# Designing an antibody Fv against an archaeal protein

Our target was a dinitrogenase iron-molybdenum cofactor biosynthesis domain-containing protein from Candidatus Woesearchaeota.

Target sequence: MRIAIPIEEDKGKESIVCTHFGQTPSWAVYDTEKEELSIKRRESVHGGGGCAAVDEIMELKPDMIFVLGMGMGAVNKFDSLGVKVRSGDFHTVGEVLDNLENLSHLENACAGHDH

Starting Fv, with each chain numbered sequentially: VH: EVKLHQSGAELVNPGASVKISCKAPGYTFTSYVMEWVKQRPGHGLEWIGEILMSSGNTNYNEKFKDKATFTADTSSNTAYMQLSSLTSDDSAVYYCAKNGVKYWGQGTTVTVSS VL: DIELTQSPSSMYASLGERVTITCKASQDIFLFLNWFQQKPGKSPKTLIYHAKKLADGVPSRFSGSGSGQDYSLIISSLEFEDMGIYYCLQNWSVPYTFGGGTKLELK

The predicted pose of the binder on its target:
Amino acid sequence: MRIAIPIEEDKGKESIVCTHFGQTPSWAVYDTEKEELSIKRRESVHGGGGCAAVDEIMELKPDMIFVLGMGMGAVNKFDSLGVKVRSGDFHTVGEVLDNLENLSHLENACAGHDH
Amino acid sequence: EVKLHQSGAELVNPGASVKISCKAPGYTFTSYVMEWVKQRPGHGLEWIGEILMSSGNTNYNEKFKDKATFTADTSSNTAYMQLSSLTSDDSAVYYCAKNGVKYWGQGTTVTVSS
Amino acid sequence: DIELTQSPSSMYASLGERVTITCKASQDIFLFLNWFQQKPGKSPKTLIYHAKKLADGVPSRFSGSGSGQDYSLIISSLEFEDMGIYYCLQNWSVPYTFGGGTKLELK
């Protein structure tokens, strides 16, 4: 399984999760089968908002994405692409990876609530 | 290890509401998800939904959206599930579970009188 | 919804026998498959989480295997205390869903 996490800067598993999915400068991608973490820096972080970020991250072929918050447009687009969107009160890559069984689901969240 | 303590058995009338509590030990209050599960003979086990304790964000099985309401009291490490407009179909044992259903409560039996 | 097909629905086995219970998902669940045991009148006890991880305090005779859509619970040498009903549960996609159970009885 491949999990993608928006991050502020590359510090490996200590990388801080970016609160702004559409504005994230980099992606952390973890392959749970290979137990490998890779970092992909975004070439451009401007324009398009959350939907443009969806297209960019899909090139990394994620099965799951972790976010601290995401607009419903991007949530719905990931759902249509078969990618699981997860959230939780976890602020580093390591915390997310250590708590994969404790993530909440965004696809049934109430309209207008980003937490 | 982790012990979840649920409130006691309920005998209730049709049309009433009931509120079930699930308390985690004080050491476990942080960002965790509490799951709720229904069990009755002939219908197996059913996931009702979940609540993220830190934010109160909920996710309901569509089947239970109009039946169950989850809340959390972070100061007491207690999750609550309210069941409304009770019918005989709501008679069951209800469980809370934590850490992706790794830890289970002891169950709360709800009996809706006929 | 992801359907879990659990087999067998019931079985008899002898002490010391190797027991295998299977759970097939209707789609890939990426190791988000859990096994729990329930004895009459008792709450569930999780044995295996995340397909293959042994829960704390669970005897090492229990193990999990599988990936993708096909998962198994294995008891390497059956003991008397292992009688009960065994369930699988997927927590990959909402709503979470359960297998129909396997009742394990002494032969």
């Amino acid at each position: 399984m491949r999990i993608a996490i928006p991050i502020e800067e590359d510090k490996g598993k200590e990388s801080i999760v970016c609160t702004h999915f559409g504005q994230t400068p980099s992606w952390a991608v973890y392959d749970t089968e290979k137990e490998e973490l890779s970092i992909k820096r975004r070439e451009s972080v401007h324009g398009g908002g959350g939907c443009a970020a969806v297209d960019e991250i899909m090139e990394l072929k994620p099965d799951m994405i972790f976010v601290l918050g995401m607009g419903m447009g991007a949530v719905n687009k990931f759902d249509s692409l078969g990618v699981k969107v997860r959230s939780g009160d976890f602020h580093t890559v390591g915390e997310v990876l250590d708590n994969l069984e404790n993530l909440s689901h965004l696809e049934n969240a109430c309209a207008g609530h980003d937490h | 290890e982790v012990k979840l303590h649920q409130s006691g058995a309920e005998l209730v009338n049709p049309g009433a509401s009931v509120k079930i509590s699930c308390k985690a030990p004080g050491y476990t209050f942080t960002s965790y998800v509490m799951e709720w599960v229904k069990q009755r003979p002939g219908h197996g086990l059913e996931w009702i939904g979940e609540i993220l304790m830190s934010s109160g964000n909920t996710n309901y099985n569509e089947k239970f959206k109009d039946k169950a309401t989850f809340t959390a009291d972070t100061s007491s490490n207690t999750a609550y599930m309210q069941l409304s407009s009770l019918t005989s179909d709501d008679s069951a044992v209800y469980y809370c579970a934590k850490n992706g259903v790794k830890y289970w409560g002891q169950g709360t039996t709800v009996t809706v009188s006929s | 919804d992801i359907e879990l097909t659990q087999s067998p629905s019931s079985m008899y086995a002898s002490l010391g026998e190797r027991v295998t219970i299977t759970c097939k998902a209707s789609q890939d669940i990426f190791l988000f498959l859990n096994w729990f045991q329930q004895k009459p009148g008792k709450s569930p006890k999780t044995l295996i989480y995340h397909a293959k991880k042994l829960a704390d305090g669970v005897p090492s005779r229990f193990s999990g295997s599988g990936s993708g859509q096909d998962y198994s619970l294995i008891i390497s040498s059956l003991e008397f205390e292992d009688m009960g009903i065994y369930y699988c549960l997927q927590n990959w996609s909402v709503p979470y869903t359960f297998g129909g159970g396997t009742k394990l009885e002494l032969k």

The structures and binding effects here were all predicted, and none was measured experimentally.

## The VH and VL loops

The first substitution, VH leucine 52 to serine, left the binder's predicted hold on the target tighter than at the start. In CDR-H2, leucine had rested against target Ser104, which serine only grazed. Perhaps a small polar group suited this polar loop better. This became our working design.

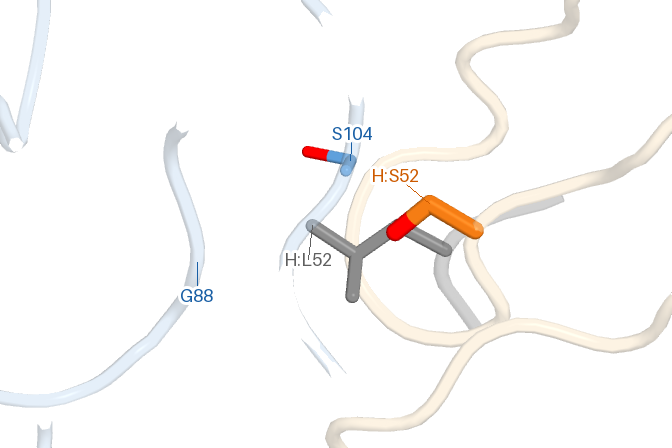
VH leucine 52 to serine, with the old side chain gray, the new one orange, and target Gly88 and Ser104 blue. Dashes in these pictures mark polar contacts in a single prediction; the text goes by what most predictions agree on, which may be fewer bonds.

After VL phenylalanine 30 to alanine, the binder was predicted to hold on more loosely than the working design. The CDR-L1 ring had covered target Met1 and Asp63, whereas alanine reached only Met1, suggesting that bulk mattered here. We kept phenylalanine.

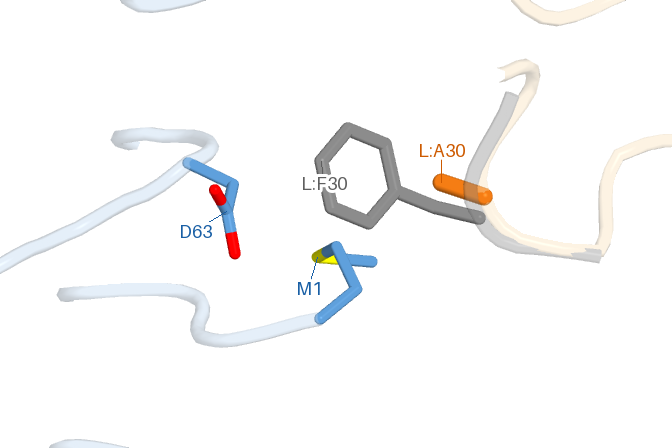
VL phenylalanine 30 to alanine, beside target Met1 and Asp63.

With VH serine 55 to asparagine and VL asparagine 91 to histidine, computed affinity was roughly maintained. VH position 55 made no stable contact either way, and VL His91, in CDR-L3, merely brushed target Glu101. Neither was carried forward from this variant.

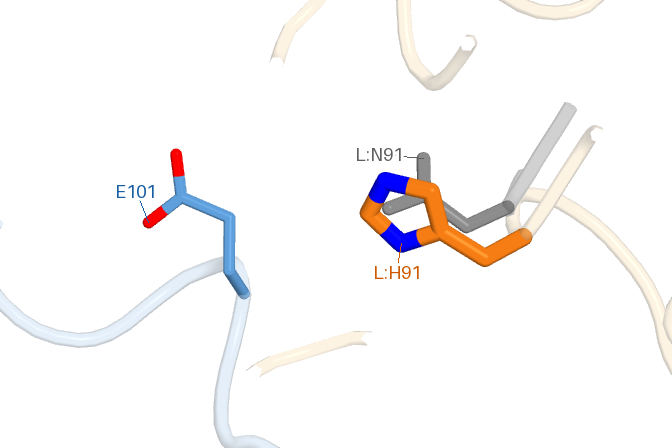
VL asparagine 91 to histidine, near target Glu101.

Per the model, VH valine 33 to isoleucine with VH asparagine 57 to serine probably left recognition intact. The larger CDR-H1 side chain pressed against target Asn102, Leu103 and Ser104, while VH position 57 lost its faint touch on target Leu106. Extra packing brought no net gain, and we kept neither.

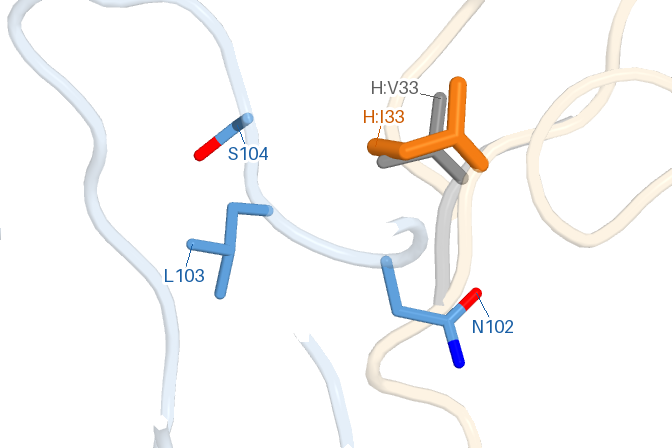
VH valine 33 to isoleucine, with target Asn102, Leu103 and Ser104.

## CDR-H2 and the target's C-terminal loop

In our screen, VH asparagine 57 to leucine with VH valine 101 to isoleucine was predicted to strengthen binding. VH Leu57 settled against target Ala109, a plausible hydrophobic gain, and VH Ser31 added a hydrogen bond to target Asp89. VH Ile101 made no lasting contact, though an indirect contribution remained possible. We kept both.

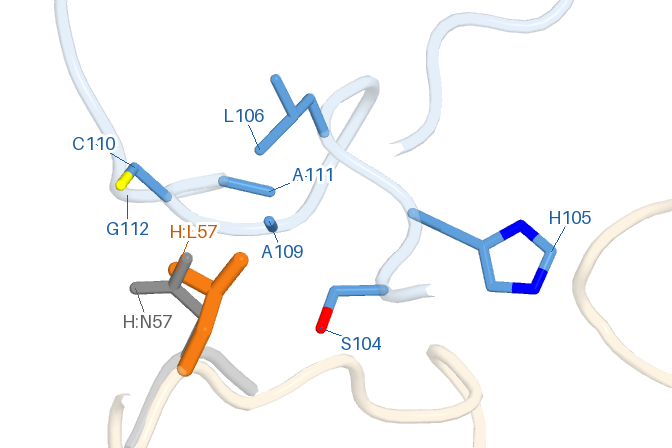
VH asparagine 57 to leucine, near target residues including Leu106 and Ala109.

When VH serine 52 to leucine was applied, binding was expected to weaken sharply. This reversal restored packing against target Ser104 but cost VH Ser31 its hydrogen bond to the backbone of target Asp89. Leucine's bulk may have disturbed the fit of neighboring CDR-H1. Serine stayed.

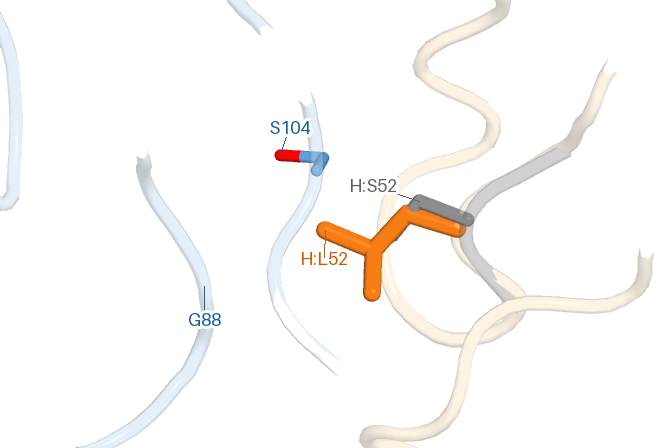
VH serine 52 to leucine, with target Gly88 and Ser104.

## CDR-H1 and target Asp89 and Phe90

VH serine 31 to lysine left the modelled hold tighter than the working design's. Lysine preserved the hydrogen bond to the backbone of target Asp89 and the packing against target Phe90, while adding a salt bridge to that aspartate. Pairing opposite charges probably helped, and we adopted it.

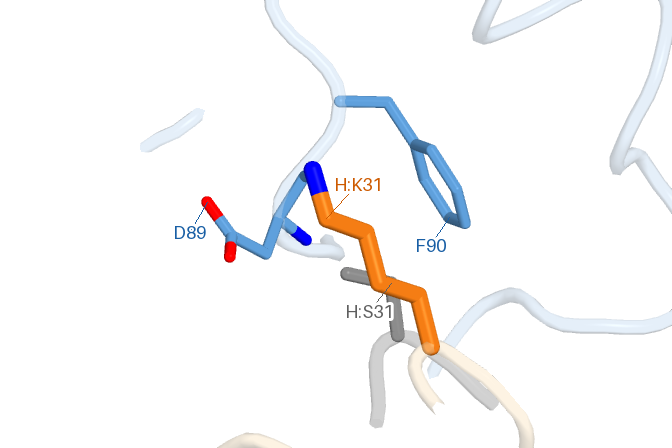
VH serine 31 to lysine, beside target Asp89 and Phe90.

After VH phenylalanine 29 to serine and VL asparagine 91 to histidine, the binder was predicted to hold on more tightly. The contacts offered no clear explanation: neither new residue steadily touched the target, and the ring's packing against target Phe90 vanished. Elsewhere, a hydrogen bond to target Asn108 appeared as one to Cys110 disappeared. Both substitutions went forward.

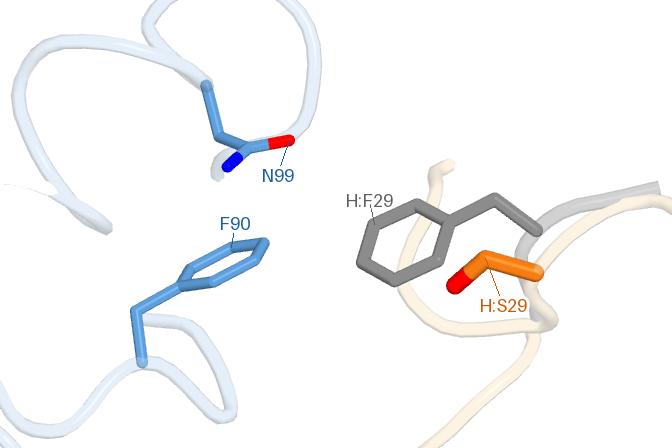
VH phenylalanine 29 to serine, with target Phe90 and Asn99.

For the VH lysine 31 to isoleucine variant, computed affinity decreased greatly. Isoleucine still lay against target Asp89 and Phe90, but the salt bridge and the hydrogen bond to the backbone were gone. Packing alone apparently could not replace them, so lysine remained.

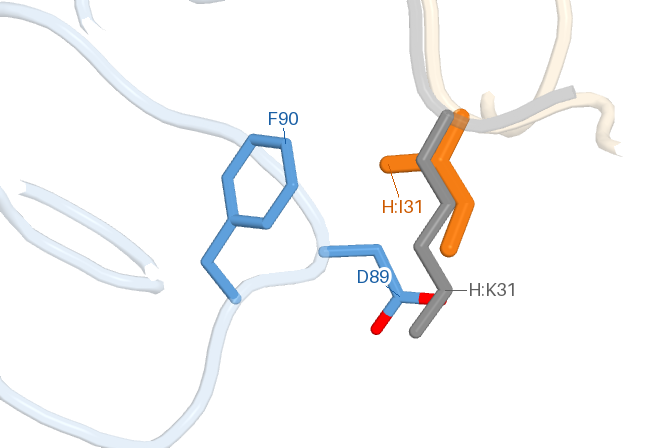
VH lysine 31 to isoleucine, beside target Asp89 and Phe90.

## Around target His105 and Lys84

Per the model, VH glutamate 50 to isoleucine with VH asparagine 59 to methionine probably impaired recognition severely. The asparagine had hydrogen-bonded to target Asn108 and the His105 backbone, which methionine's side chain could not do. The binder shifted, leaving both new CDR-H2 residues by target Leu106 and stripping contacts from VH Lys31. We discarded the pair.

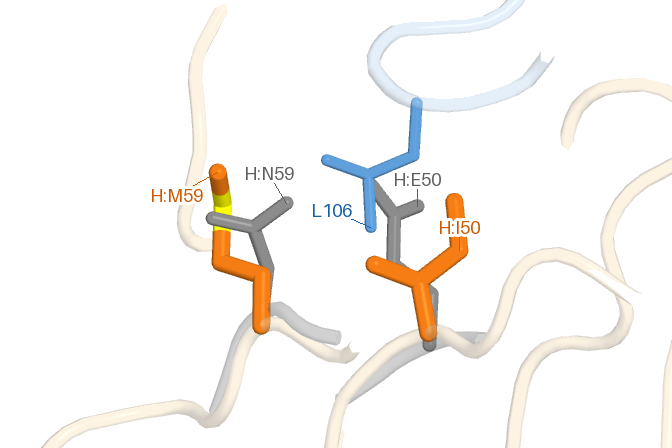
VH glutamate 50 to isoleucine and asparagine 59 to methionine near target Leu106, with the old binder overlaid on the new pose.

VH asparagine 99 to phenylalanine with VL tyrosine 96 to arginine was predicted to weaken binding greatly. The new CDR-H3 ring leaned on target Asn102, but in CDR-L3, arginine lost tyrosine's hydrogen bond and packing with target His105. Either change could have been responsible, and neither was kept.

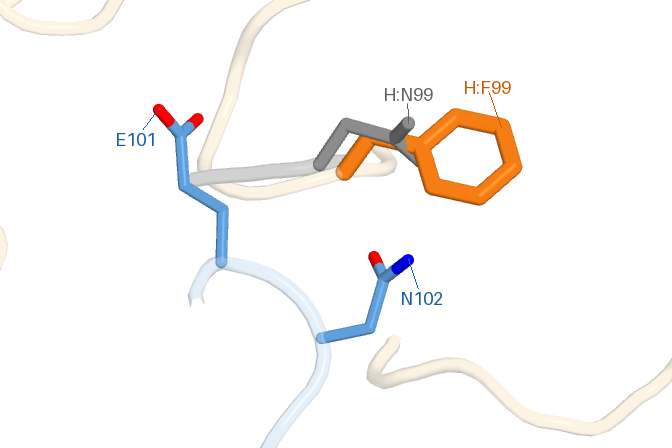
VH asparagine 99 to phenylalanine, with target Glu101 and Asn102.

When VL phenylalanine 30 to isoleucine and VL serine 93 to tyrosine were applied, binding was expected to weaken substantially. Isoleucine still reached target Met1 and Asp63, while tyrosine replaced a hydrogen bond to target Lys84 with packing. Losing that bond, or the phenylalanine ring, may have hurt. The working design stood.

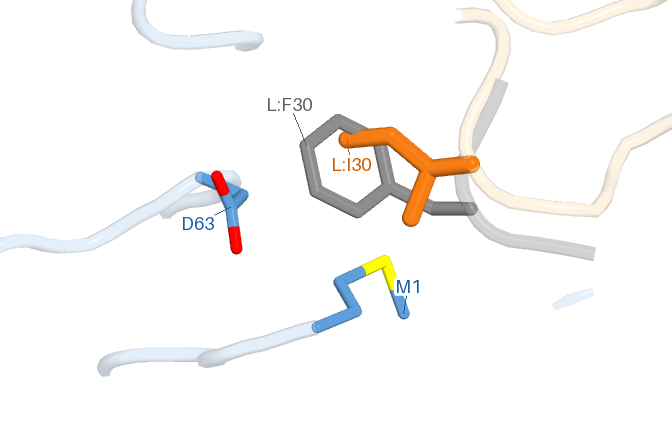
VL phenylalanine 30 to isoleucine, beside target Met1 and Asp63.

With VH valine 33 to leucine and VH asparagine 59 to valine, predicted affinity was about the same. Leucine nestled against target Asn102 and Ser104, and valine traded asparagine's hydrogen bonds for nonpolar contact with target Asn108 and Ala109. Hydrogen bonds formed to target Cys110 while one to Glu101 broke. Gains and losses seemingly cancelled, and we kept neither substitution.

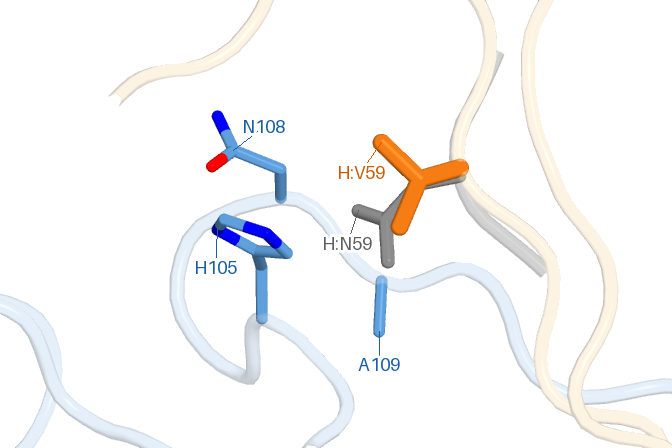
VH asparagine 59 to valine, with target His105, Asn108 and Ala109.

## CDR-H3 and CDR-L3

Per the model, VH lysine 102 to arginine with VL tyrosine 96 to valine probably enhanced recognition. Where lysine had made no stable contact, arginine formed a salt bridge with target Glu101, perhaps through its longer reach. Valine gave up target His105, but VH Glu50 now hydrogen-bonded to that residue's side chain and backbone, possibly using the freed space. We adopted the pair without separating their contributions.

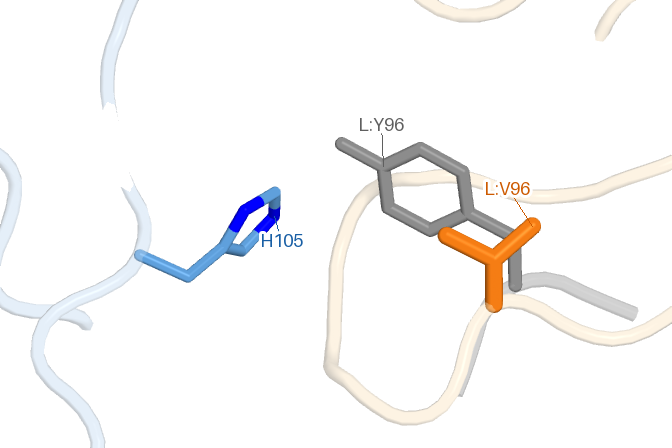
VL tyrosine 96 to valine, near target His105.

In our screen, VH asparagine 99 to leucine with VL serine 93 to asparagine was predicted to weaken binding. Locally, leucine met target Asn102 more closely, and VL Asn93 preserved the hydrogen bond to target Lys84. However, VH Lys31 lost its salt bridge and hydrogen bond with target Asp89, which may have outweighed the added packing. We dropped both.

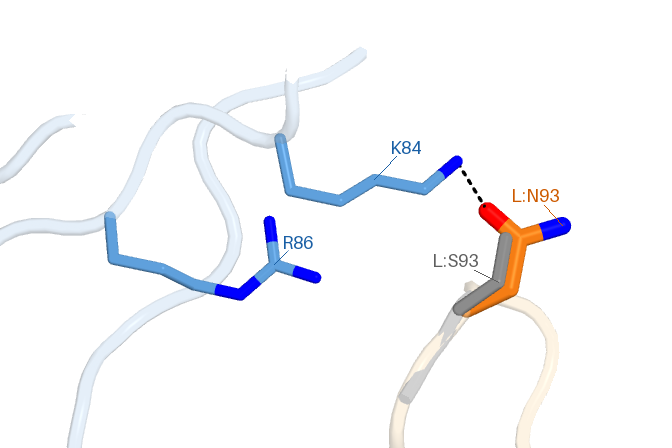
VL serine 93 to asparagine, with target Lys84 and Arg86.

## The whole interface

The best design, predicted to bind far better than the start, carried VH Ser29, Lys31, Ser52, Leu57, Ile101 and Arg102, with VL His91 and Val96.

Final sequence: VH: EVKLHQSGAELVNPGASVKISCKAPGYTSTKYVMEWVKQRPGHGLEWIGEISMSSGLTNYNEKFKDKATFTADTSSNTAYMQLSSLTSDDSAVYYCAKNGIRYWGQGTTVTVSS VL: DIELTQSPSSMYASLGERVTITCKASQDIFLFLNWFQQKPGKSPKTLIYHAKKLADGVPSRFSGSGSGQDYSLIISSLEFEDMGIYYCLQHWSVPVTFGGGTKLELK

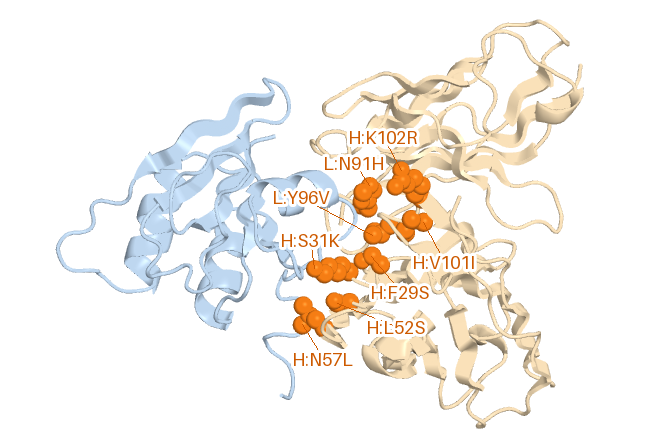
The final complex, with the target pale blue, the binder pale orange and the changed side chains as orange spheres.

So what did this target want? The predictions favored positive charges facing its acidic loop residues: VH Lys31 at target Asp89 and, tested only in a pair, VH Arg102 at target Glu101. They favored designs with polar VH Glu50 and Asn59 at target His105, hydrophobic VH Leu57 by target Leu106, and a small residue at VH position 52. Aromatic VL Phe30 and the never-varied VL Trp92 covered target Met1 and Asp63, while VL Ser93 hydrogen-bonded to target Lys84.

The predictions disfavored leucine at VH position 52, isoleucine at VH position 31 and alanine at VL position 30, along with both pairs that made VH position 99 hydrophobic. Above all, they argued against added packing that disturbed the polar contacts with target Asp89.